The surface covered by the binder lay mainly across the β-strands of an Imm53 family immunity protein from Pseudonocardiaceae, where exposed tryptophans sat among acidic and a few basic side chains. The binder was an antibody Fv, with VH and VL each numbered sequentially along the chain shown. All structures and effects on binding were computed rather than measured, and were at best plausible estimates.

Target sequence: MSGGELNPLQFLQGWYRDQCNEDWEHEFGIRMETLDNPGWHVVVDVVDTDLEGKKFERRWSEADESRWIWAAADGESYDLTCDPLSLEKGLEWFREFAEGAAYSPPMQREK

Starting binder: VH: QITLKESGPTLVKPTQTLTLTCTVSGFSIADYMMHWIRQPPGKALEWLGVIGLLGTKLYNAAFMSRLTITKDNSKNQVVLTMNNMDPVDTATYYCARDNDDLHPLDYWGQGTLVTVSS VL: DIQMTQSPSSLSASVGDRVTITCKASQDIDYYLAWYQQKPGKAPKLLIYDASNRYTGVPDRFSGSGYGTDFTFTISSLQPEDIATYFCQQSLQPFLTFGQGTKLEIK

Folding the sequences together gives this model.
């Protein structure tokens, strides 16, 4: 099964394992928590990984009135906030980020 | 020119429901997230909630049991409804635009003072 | 909730002084921090976004810096029209939070 065929949680687990070297995991890691708003908040440290320095501007997606994702990457961490049912899709965004080239935000005029 | 104007009652009795309308001109609320924020006299700003482009509603957890934000794109209006008002809810209420490229609140209404008393 | 704590809560300075206000976040917010100016009786006005970028039309004397949890807002040479309360605000999460404000007065 190739990396592109893993579900997003399996990808995250494998990615985390691949960062573990008896040093990185003592200082860095992945944090997941629920929010009372409600929703999920996920932070993935990328310092000292091959994702360090990869960035994208904060990105908001609404699928409908109840399904939303809010994510950003600043070169040191990947930060995800989403509605209670969109965690898997939010982790799919992390997989796209991790497997893609360095992200540069589009240079677009304000609407 | 861009303007946001909050309108509604300035005096509300305890237990009553507050309804405020933010009327917008100079841009379409279909294209921006719209926020409500309040400020009790002499105190800090408190974020109440936001309504997104497709009608997604996010609320401050402290207020979510009493708070509803709706909008009407055809009238370019955003509406705040807050149930069971109490004197501690006395504040100036603002609507504000979320500039997605900047991710902060770049335009605010003038605000409307709502007093909650018997 | 991400809490934002400003220091000092108030200060007095003379025209021409350099003024510095700090903001601390209760958790890492990267650079997703804005600074607002609120003059008495008026709505807040955006000055700085993404920690260090001046919003359109904001004079060069206003600047911001910082990353993570510690942020600084500076007025390089205080002017009489800068009397206001200044707020920071985080937007790492879509559930926004504000600092309690710093009231700035002229001596």
């Amino acid at each position: 099964m190739s990396g592109g065929e893993l579900n997003p949680l399996q990808f995250l687990q494998g990615w985390y394992r691949d960062q573990c070297n008896e040093d990185w995991e003592h200082e860095f890691g992945i944090r997941m928590e629920t929010l009372d708003n409600p929703g999920w908040h996920v932070v993935v440290d990328v310092v000292d990984t091959d994702l360090e320095g990869k960035k994208f501007e904060r990105r908001w997606s609404e699928a409908d009135e109840s399904r939303w994702i809010w994510a950003a990457a600043d070169g040191e961490s990947y930060d995800l906030t989403c509605d209670p049912l969109s965690l898997e899709k939010g982790l799919e965004w992390f997989r796209e980020f991790a497997e893609g080239a360095a992200y540069s935000p589009p240079m677009q005029r304000e609407k | 020119q861009i303007t946001l104007k909050e309108s509604g009652p300035t005096l509300v009795k305890p237990t009553q429901t507050l309804t405020l309308t933010c009327t917008v001109s100079g841009f379409s609320i279909a294209d921006y997230m719209m926020h409500w924020i309040r400020q009790p006299p002499g105190k800090a700003l408190e974020w109440l909630g936001v309504i997104g482009l497709l009608g997604t509603k996010l609320y401050n957890a402290a207020f979510m049991s009493r708070l509803t934000i709706t909008k009407d794109n055809s009238k370019n209006q955003v509406v705040l409804t807050m149930n069971n008002m109490d004197p501690v809810d006395t504040a100036t209420y603002y609507c504000a635009r979320d500039n997605d490229d900047l991710h902060p609140l770049d335009y605010w209404g003038q605000g409307t003072l709502v007093t909650v008393s018997s | 909730d991400i809490q934002m704590t400003q220091s000092p809560s108030s200060l007095s300075a003379s025209v021409g002084d350099r003024v510095t206000i700090t903001c601390k976040a209760s958790q890492d917010i990267d650079y997703y921090l804005a600074w607002y100016q609120q003059k008495p009786g008026k709505a807040p006005k955006l000055l700085i976004y993404d920690a260090s970028n001046r919003y359109t039309g904001v004079p060069d004397r206003f600047s911001g810096s910082g990353y993570g949890t510690d942020f600084t807002f500076t007025i390089s040479s205080l002017q009489p029209e800068d009397i206001a309360t200044y707020f920071c605000q985080q937007s790492l999460q879509p559930f926004l939070t504000f600092g309690q404000g710093t009231k700035l007065e002229i001596k």

In the starting model, CDR-H2 lay against target Trp60, Glu62 and Trp68, while CDR-L3 reached target Arg58, Trp70 and Thr81. Each candidate was made from, and compared with, the best design up to that point, termed the parent sequence.

## Candidate 1: VH 103 and 106

With VH p.His103Arg and p.Asp106Glu introduced into CDR-H3, binding was predicted to stay about the same. VH His103 had rested against target Arg58 and hydrogen-bonded to its backbone and side chain, whereas arginine only grazed it. VH position 106 made no lasting contact with either acid in place. Elsewhere, VH Lys57 gained a salt bridge to target Glu65 and VH Leu58 left target Trp60, so gains and losses may have balanced. Neither swap was kept.

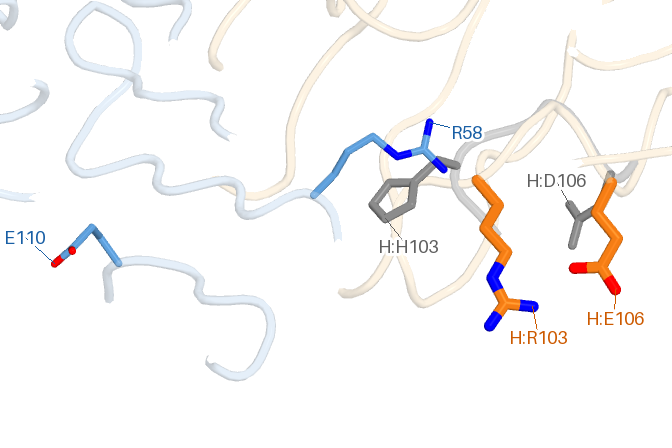
VH p.His103Arg and p.Asp106Glu with target Arg58 and Glu110, showing old side chains in gray, new ones in orange and target residues in blue. In every panel, a dashed line is a polar contact in that particular model; the text goes by what most predictions agree on, which may be fewer bonds.

## Candidate 2: VH 97 and VL 95

Introducing VH p.Arg97Asn and VL p.Phe95His gave a large decline in predicted binding. VL Phe95 in CDR-L3 had packed against target Asn37 and Trp68, while VH Arg97 in CDR-H3 had no steady contact. The candidate could not be placed reliably on the target. A smaller, more polar ring may have suited Trp68 poorly, or the arginine may have supported its own loop, but the two effects could not be separated. Both swaps were discarded.

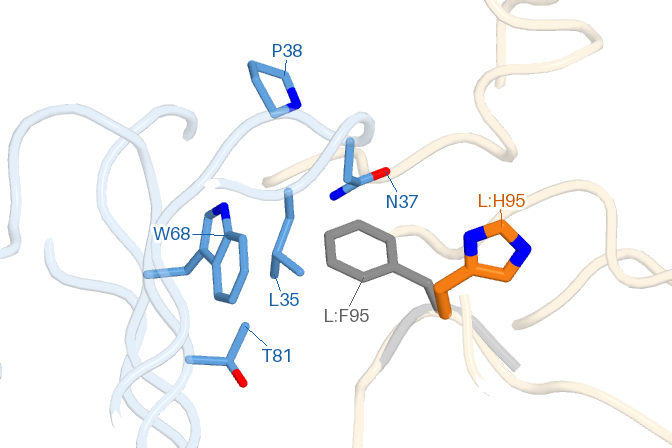
VL p.Phe95His with target Leu35, Asn37, Trp68 and Thr81.

## Candidate 3: VL 93

For VL p.Gln93Arg, the prediction was much looser binding. This CDR-L3 glutamine had only brushed target His41, Trp70 and Thr81, and with arginine no dependable binding arrangement emerged. The loss of such light contacts did not explain so large a drop in this background. The swap was not adopted.

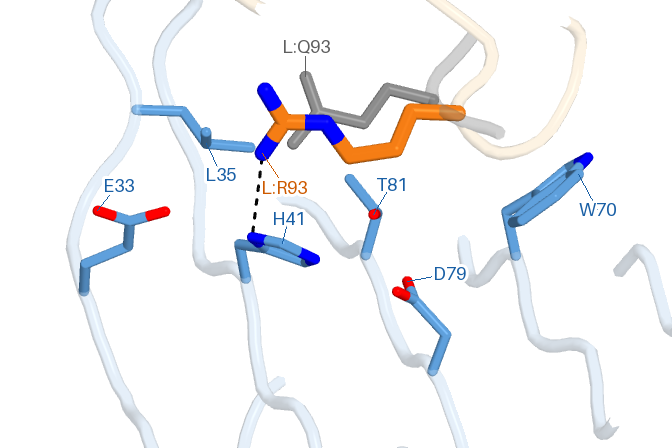
VL p.Gln93Arg with target His41, Trp70, Asp79 and Thr81.

## Candidate 4: VH 59

The binder carrying VH p.Tyr59Phe was predicted to roughly match the parent sequence. The CDR-H2 tyrosine had made a backbone hydrogen bond to target Asn37, which phenylalanine scarcely reached. A salt bridge appeared between VL Asp50 and target Arg58 and may have compensated. Tyrosine was retained.

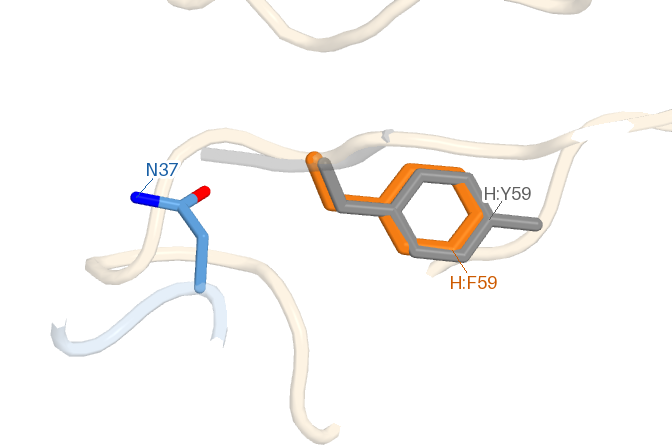
VH p.Tyr59Phe with target Asn37.

## Candidate 5: VL 92

When VL p.Leu92Phe was introduced, the computed verdict was a large improvement in binding. Leucine at this CDR-L3 position had offered only a backbone hydrogen bond to target Trp70. Phenylalanine preserved that bond and also lay against target Ala72, Asp74 and Asp79.

The broad, flat ring probably covered surface around the small alanine that leucine had left open. The binder also shifted on the target, and VH Lys57 formed a salt bridge with target Glu65, so some of the benefit may have arisen away from the swap. This candidate became the parent sequence.

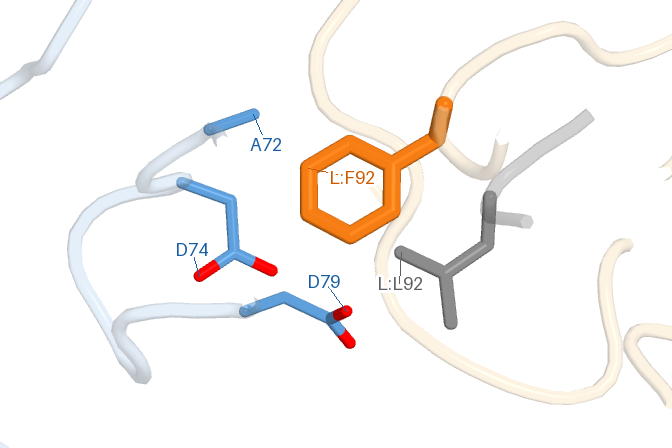
VL p.Leu92Phe with target Ala72, Asp74 and Asp79.

## Candidate 6: VH 52

With VH p.Gly52Trp introduced into CDR-H2, binding was predicted to improve. Glycine, lacking a side chain, had made only a glancing contact with target Glu62. Tryptophan nestled against that residue and target Trp60, Trp68 and Trp70, and its large indole probably filled vacant space among the aromatic rings.

Target Trp60 also changed partners, losing VH Thr56 while gaining packing from VH Leu53 and a hydrogen bond from VH Asp100. The swap was carried forward alongside VL Phe92.

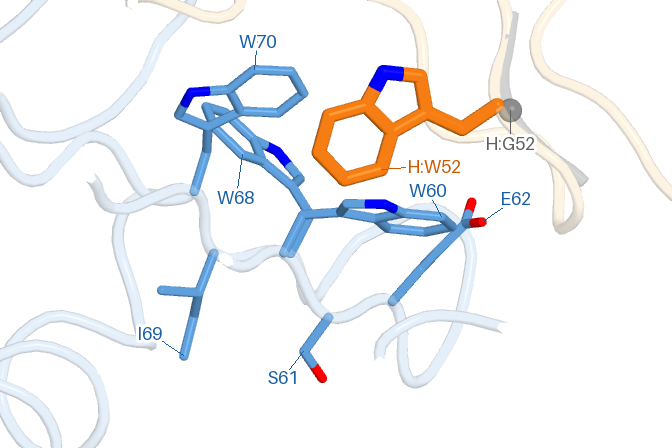
VH p.Gly52Trp with target Trp60, Glu62, Trp68 and Trp70.

## Candidate 7: VL 27 and 94

Introducing VL p.Gln27Tyr and p.Pro94Ile produced no clear shift in predicted binding. In CDR-L1, tyrosine exchanged a faint contact with target Asp79 for a hydrogen bond to target Ser77. In CDR-L3, isoleucine kept the proline's contacts with target Trp70 and Thr81 and added Trp68. VH Leu58 also came to rest on target Asn37. The added contacts brought no evident advantage, and neither swap was kept.

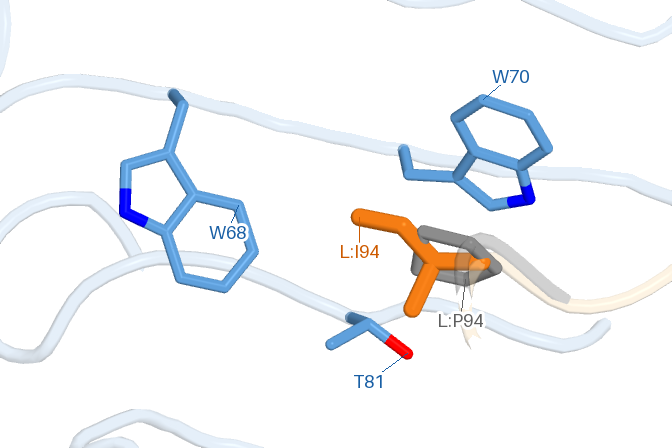
VL p.Pro94Ile with target Trp68, Trp70 and Thr81.

## Candidate 8: VH 103

In the case of VH p.His103Asn, modelled binding was much like that of the parent sequence. The CDR-H3 histidine had no persistent target contact in this background, and the smaller asparagine merely skimmed target Arg58. There was apparently little to lose or gain, and histidine stayed.

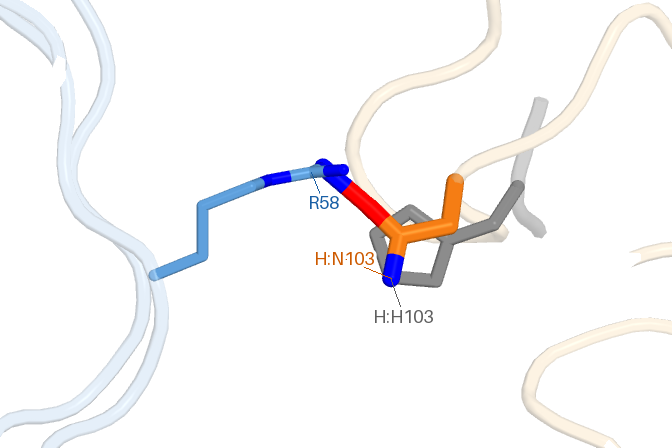
VH p.His103Asn with target Arg58.

## Candidate 9: VH 54 and 56

The binder carrying VH p.Leu54Lys and p.Thr56Val in CDR-H2 was expected to bind about as well as the parent sequence. Lysine reproduced the leucine's backbone hydrogen bond to target Glu62 and its packing against Glu62 and Asp64, but formed no salt bridge with either acid.

Valine, similar to threonine in shape but without its hydroxyl, kept the backbone bond to target Glu62 and the packing against Glu62, Glu65 and Trp68. It lost the side-chain hydrogen bonds to target Glu62 and to the backbone of Asp64 and Glu65. The VH Lys57 salt bridge also disappeared, while VL Gln93 gained a hydrogen bond to target His41. Neither swap was carried forward.

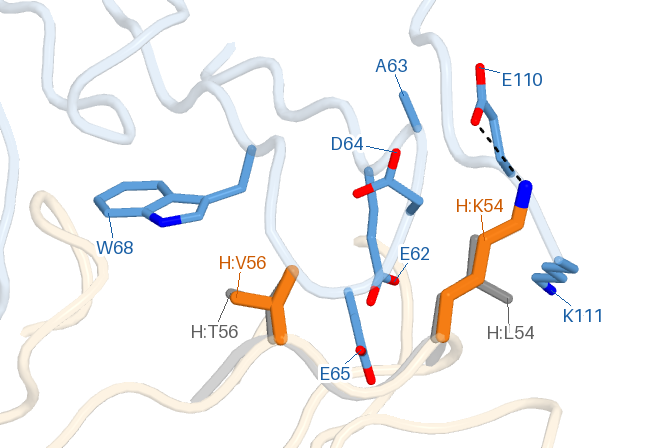
VH p.Thr56Val and p.Leu54Lys with target Glu62, Asp64, Glu65 and Trp68.

## Candidate 10: VH 55

When VH p.Gly55Ser was introduced, the computed verdict was essentially no change in binding. Both residues hydrogen-bonded to target Glu62 through the CDR-H2 backbone, and the serine side chain found no partner on the target. Glycine was retained.

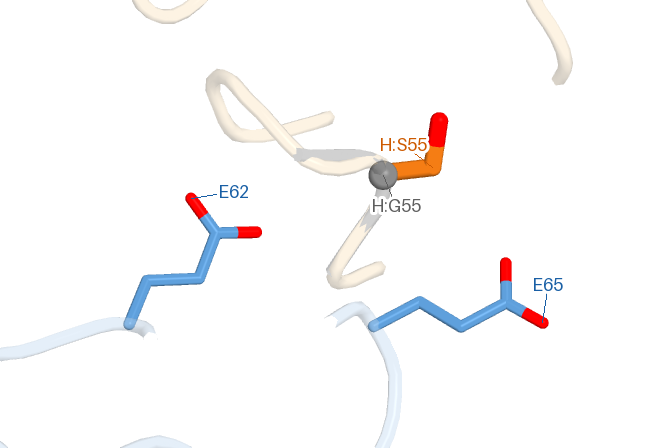
VH p.Gly55Ser with target Glu62 and Glu65.

## Candidate 11: VH 104 and VL 93

With VH p.Pro104Ala and VL p.Gln93Arg introduced together, binding was predicted to improve. VL Gln93 had by now been hydrogen-bonding to target Asp79. Arginine, longer and positively charged, formed a salt bridge with that acid and a hydrogen bond to target His41. VH position 104 had no steady target contact before or after, although removing proline could have altered the flexibility of CDR-H3.

The same arginine had fared very poorly in candidate 3, which suggested a dependence on context, perhaps on VL Phe92, VH Trp52 or the accompanying alanine. Neither swap could be credited alone, and both entered the parent sequence.

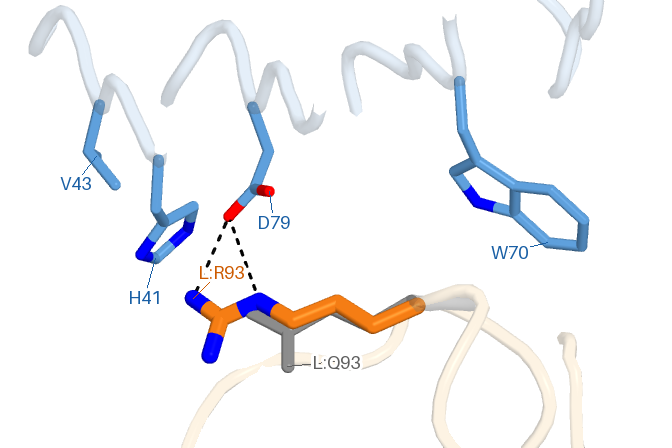
VL p.Gln93Arg with target His41, Val43, Trp70 and Asp79.

## Candidate 12: VH 56

Introducing VH p.Thr56Gly yielded no appreciable shift in predicted binding. Glycine gave up all of the threonine's packing and side-chain hydrogen bonds around target Glu62, Asp64, Glu65 and Trp68, leaving only the backbone bond to Glu62. VH Leu53 gained contact with target Arg109, and VL Arg93 moved its hydrogen bond from target His41 to Thr81. The threonine side chain thus appeared dispensable despite being well connected, but the parent sequence stood.

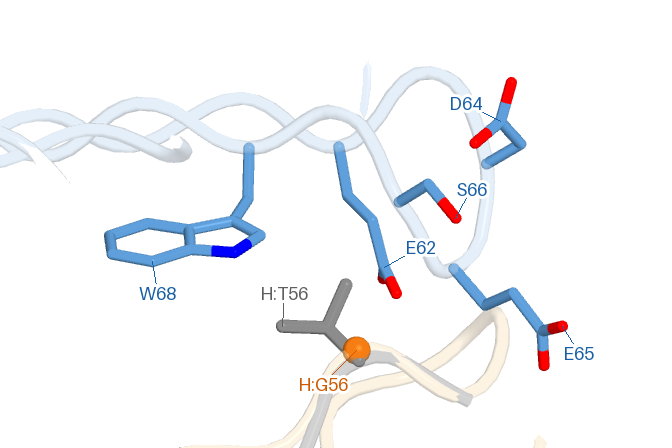
VH p.Thr56Gly with target Glu62, Asp64, Glu65 and Trp68.

## Candidate 13: VH 53

For VH p.Leu53Ile, predicted binding was about as tight as that of the parent sequence. Both isomers lay against target Trp60 and made a backbone hydrogen bond to target Glu62, so the branching of this CDR-H2 side chain seemed to matter little. Leucine was kept.

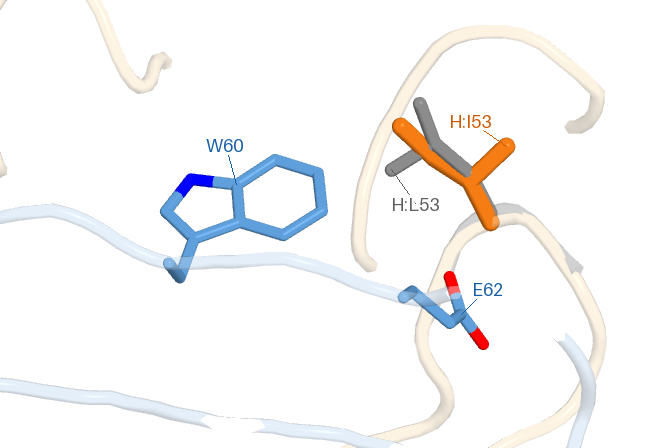
VH p.Leu53Ile with target Trp60 and Glu62.

## Candidate 14: VH 52 and 56

The binder carrying VH p.Trp52Gly and p.Thr56Val was predicted to underperform the parent sequence. Glycine lost the packing against target Trp60, Trp68 and Trp70 and hardly reached Glu62, while VH Leu53 and Asp100 both disengaged from Trp60. Valine again lacked the threonine's side-chain hydrogen bonds. New contacts from VH Val56 and Leu58 to target Trp60, and from VH Leu54 to target Ala63, did not make up the difference.

Loss of the indole was the likelier cause, because tryptophan had helped on its own in candidate 6 and valine had been tolerated in candidate 9. Both swaps were discarded.

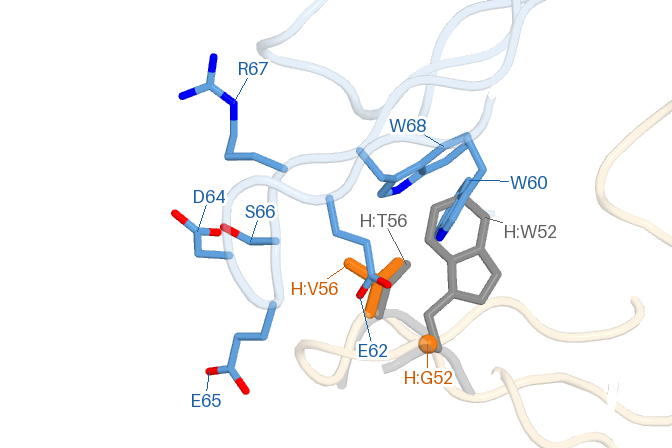
VH p.Thr56Val and p.Trp52Gly with target Trp60, Glu62, Glu65 and Trp68.

## Candidate 15: VL 93

When VL p.Arg93Asn was introduced, the computed verdict was little or no change in binding. The short, neutral asparagine lost the salt bridge to target Asp79 and the hydrogen bond to target His41, and only brushed Trp70. The contacts did not explain this tolerance, which cautioned against attributing the gain in candidate 11 to the salt bridge. Arginine remained in the parent sequence.

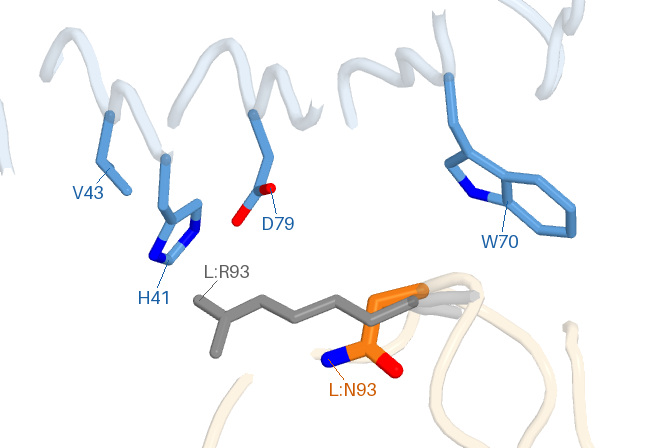
VL p.Arg93Asn with target His41, Val43, Trp70 and Asp79.

## Candidate 16: VH 53

With VH p.Leu53Val introduced, binding was expected to stay about the same. The shorter valine no longer packed against target Trp60 but preserved the backbone hydrogen bond to target Glu62. Taken with the isoleucine result, this suggested that side-chain packing here contributed little. The swap was not kept.

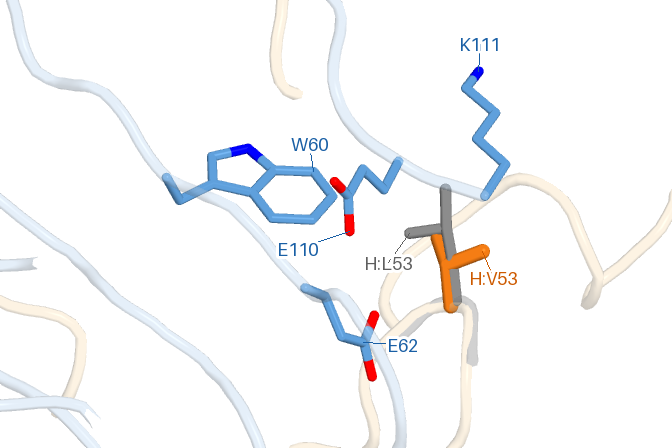
VH p.Leu53Val with target Trp60 and Glu62.

## The resulting design

The best design overall was candidate 11, which carried VH p.Gly52Trp and p.Pro104Ala with VL p.Leu92Phe and p.Gln93Arg. Its interface was modelled with confidence, and it was predicted to bind far better than the starting binder.

Final binder: VH: QITLKESGPTLVKPTQTLTLTCTVSGFSIADYMMHWIRQPPGKALEWLGVIWLLGTKLYNAAFMSRLTITKDNSKNQVVLTMNNMDPVDTATYYCARDNDDLHALDYWGQGTLVTVSS VL: DIQMTQSPSSLSASVGDRVTITCKASQDIDYYLAWYQQKPGKAPKLLIYDASNRYTGVPDRFSGSGYGTDFTFTISSLQPEDIATYFCQQSFRPFLTFGQGTKLEIK

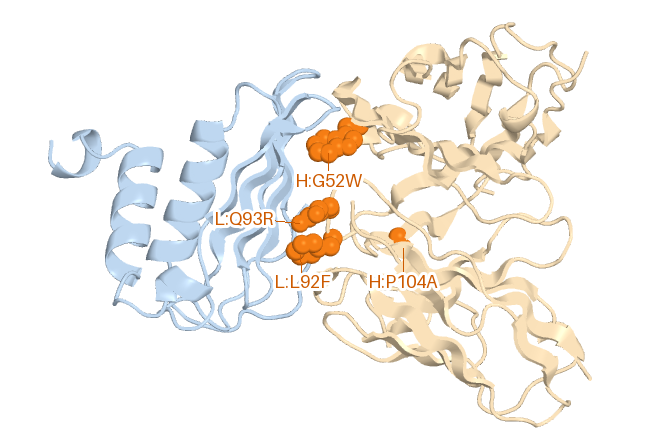
The whole final complex, with the target in pale blue, the binder in pale orange and side chains that differed from the start as orange spheres.

## What the predictions favored

The predictions most clearly favored large aromatic side chains at two sites: tryptophan at VH 52, against target Trp60, Trp68 and Trp70, and phenylalanine at VL 92, over target Ala72, Asp74 and Asp79. They also favored VL Arg93 paired with VH Ala104 once those aromatics were present, although asparagine then served about equally well at VL 93.

VH positions 53 to 56 held target Glu62 through backbone hydrogen bonds and appeared undemanding about their side chains. Neither added positive charge in the swaps involving VH 54 and 103 nor extra contacts from VL 27 and 94 brought a predicted gain. The predictions argued against leaving glycine at VH 52, placing arginine at VL 93 in the otherwise unchanged starting binder, and replacing VL Phe95 and VH Arg97 together with histidine and asparagine.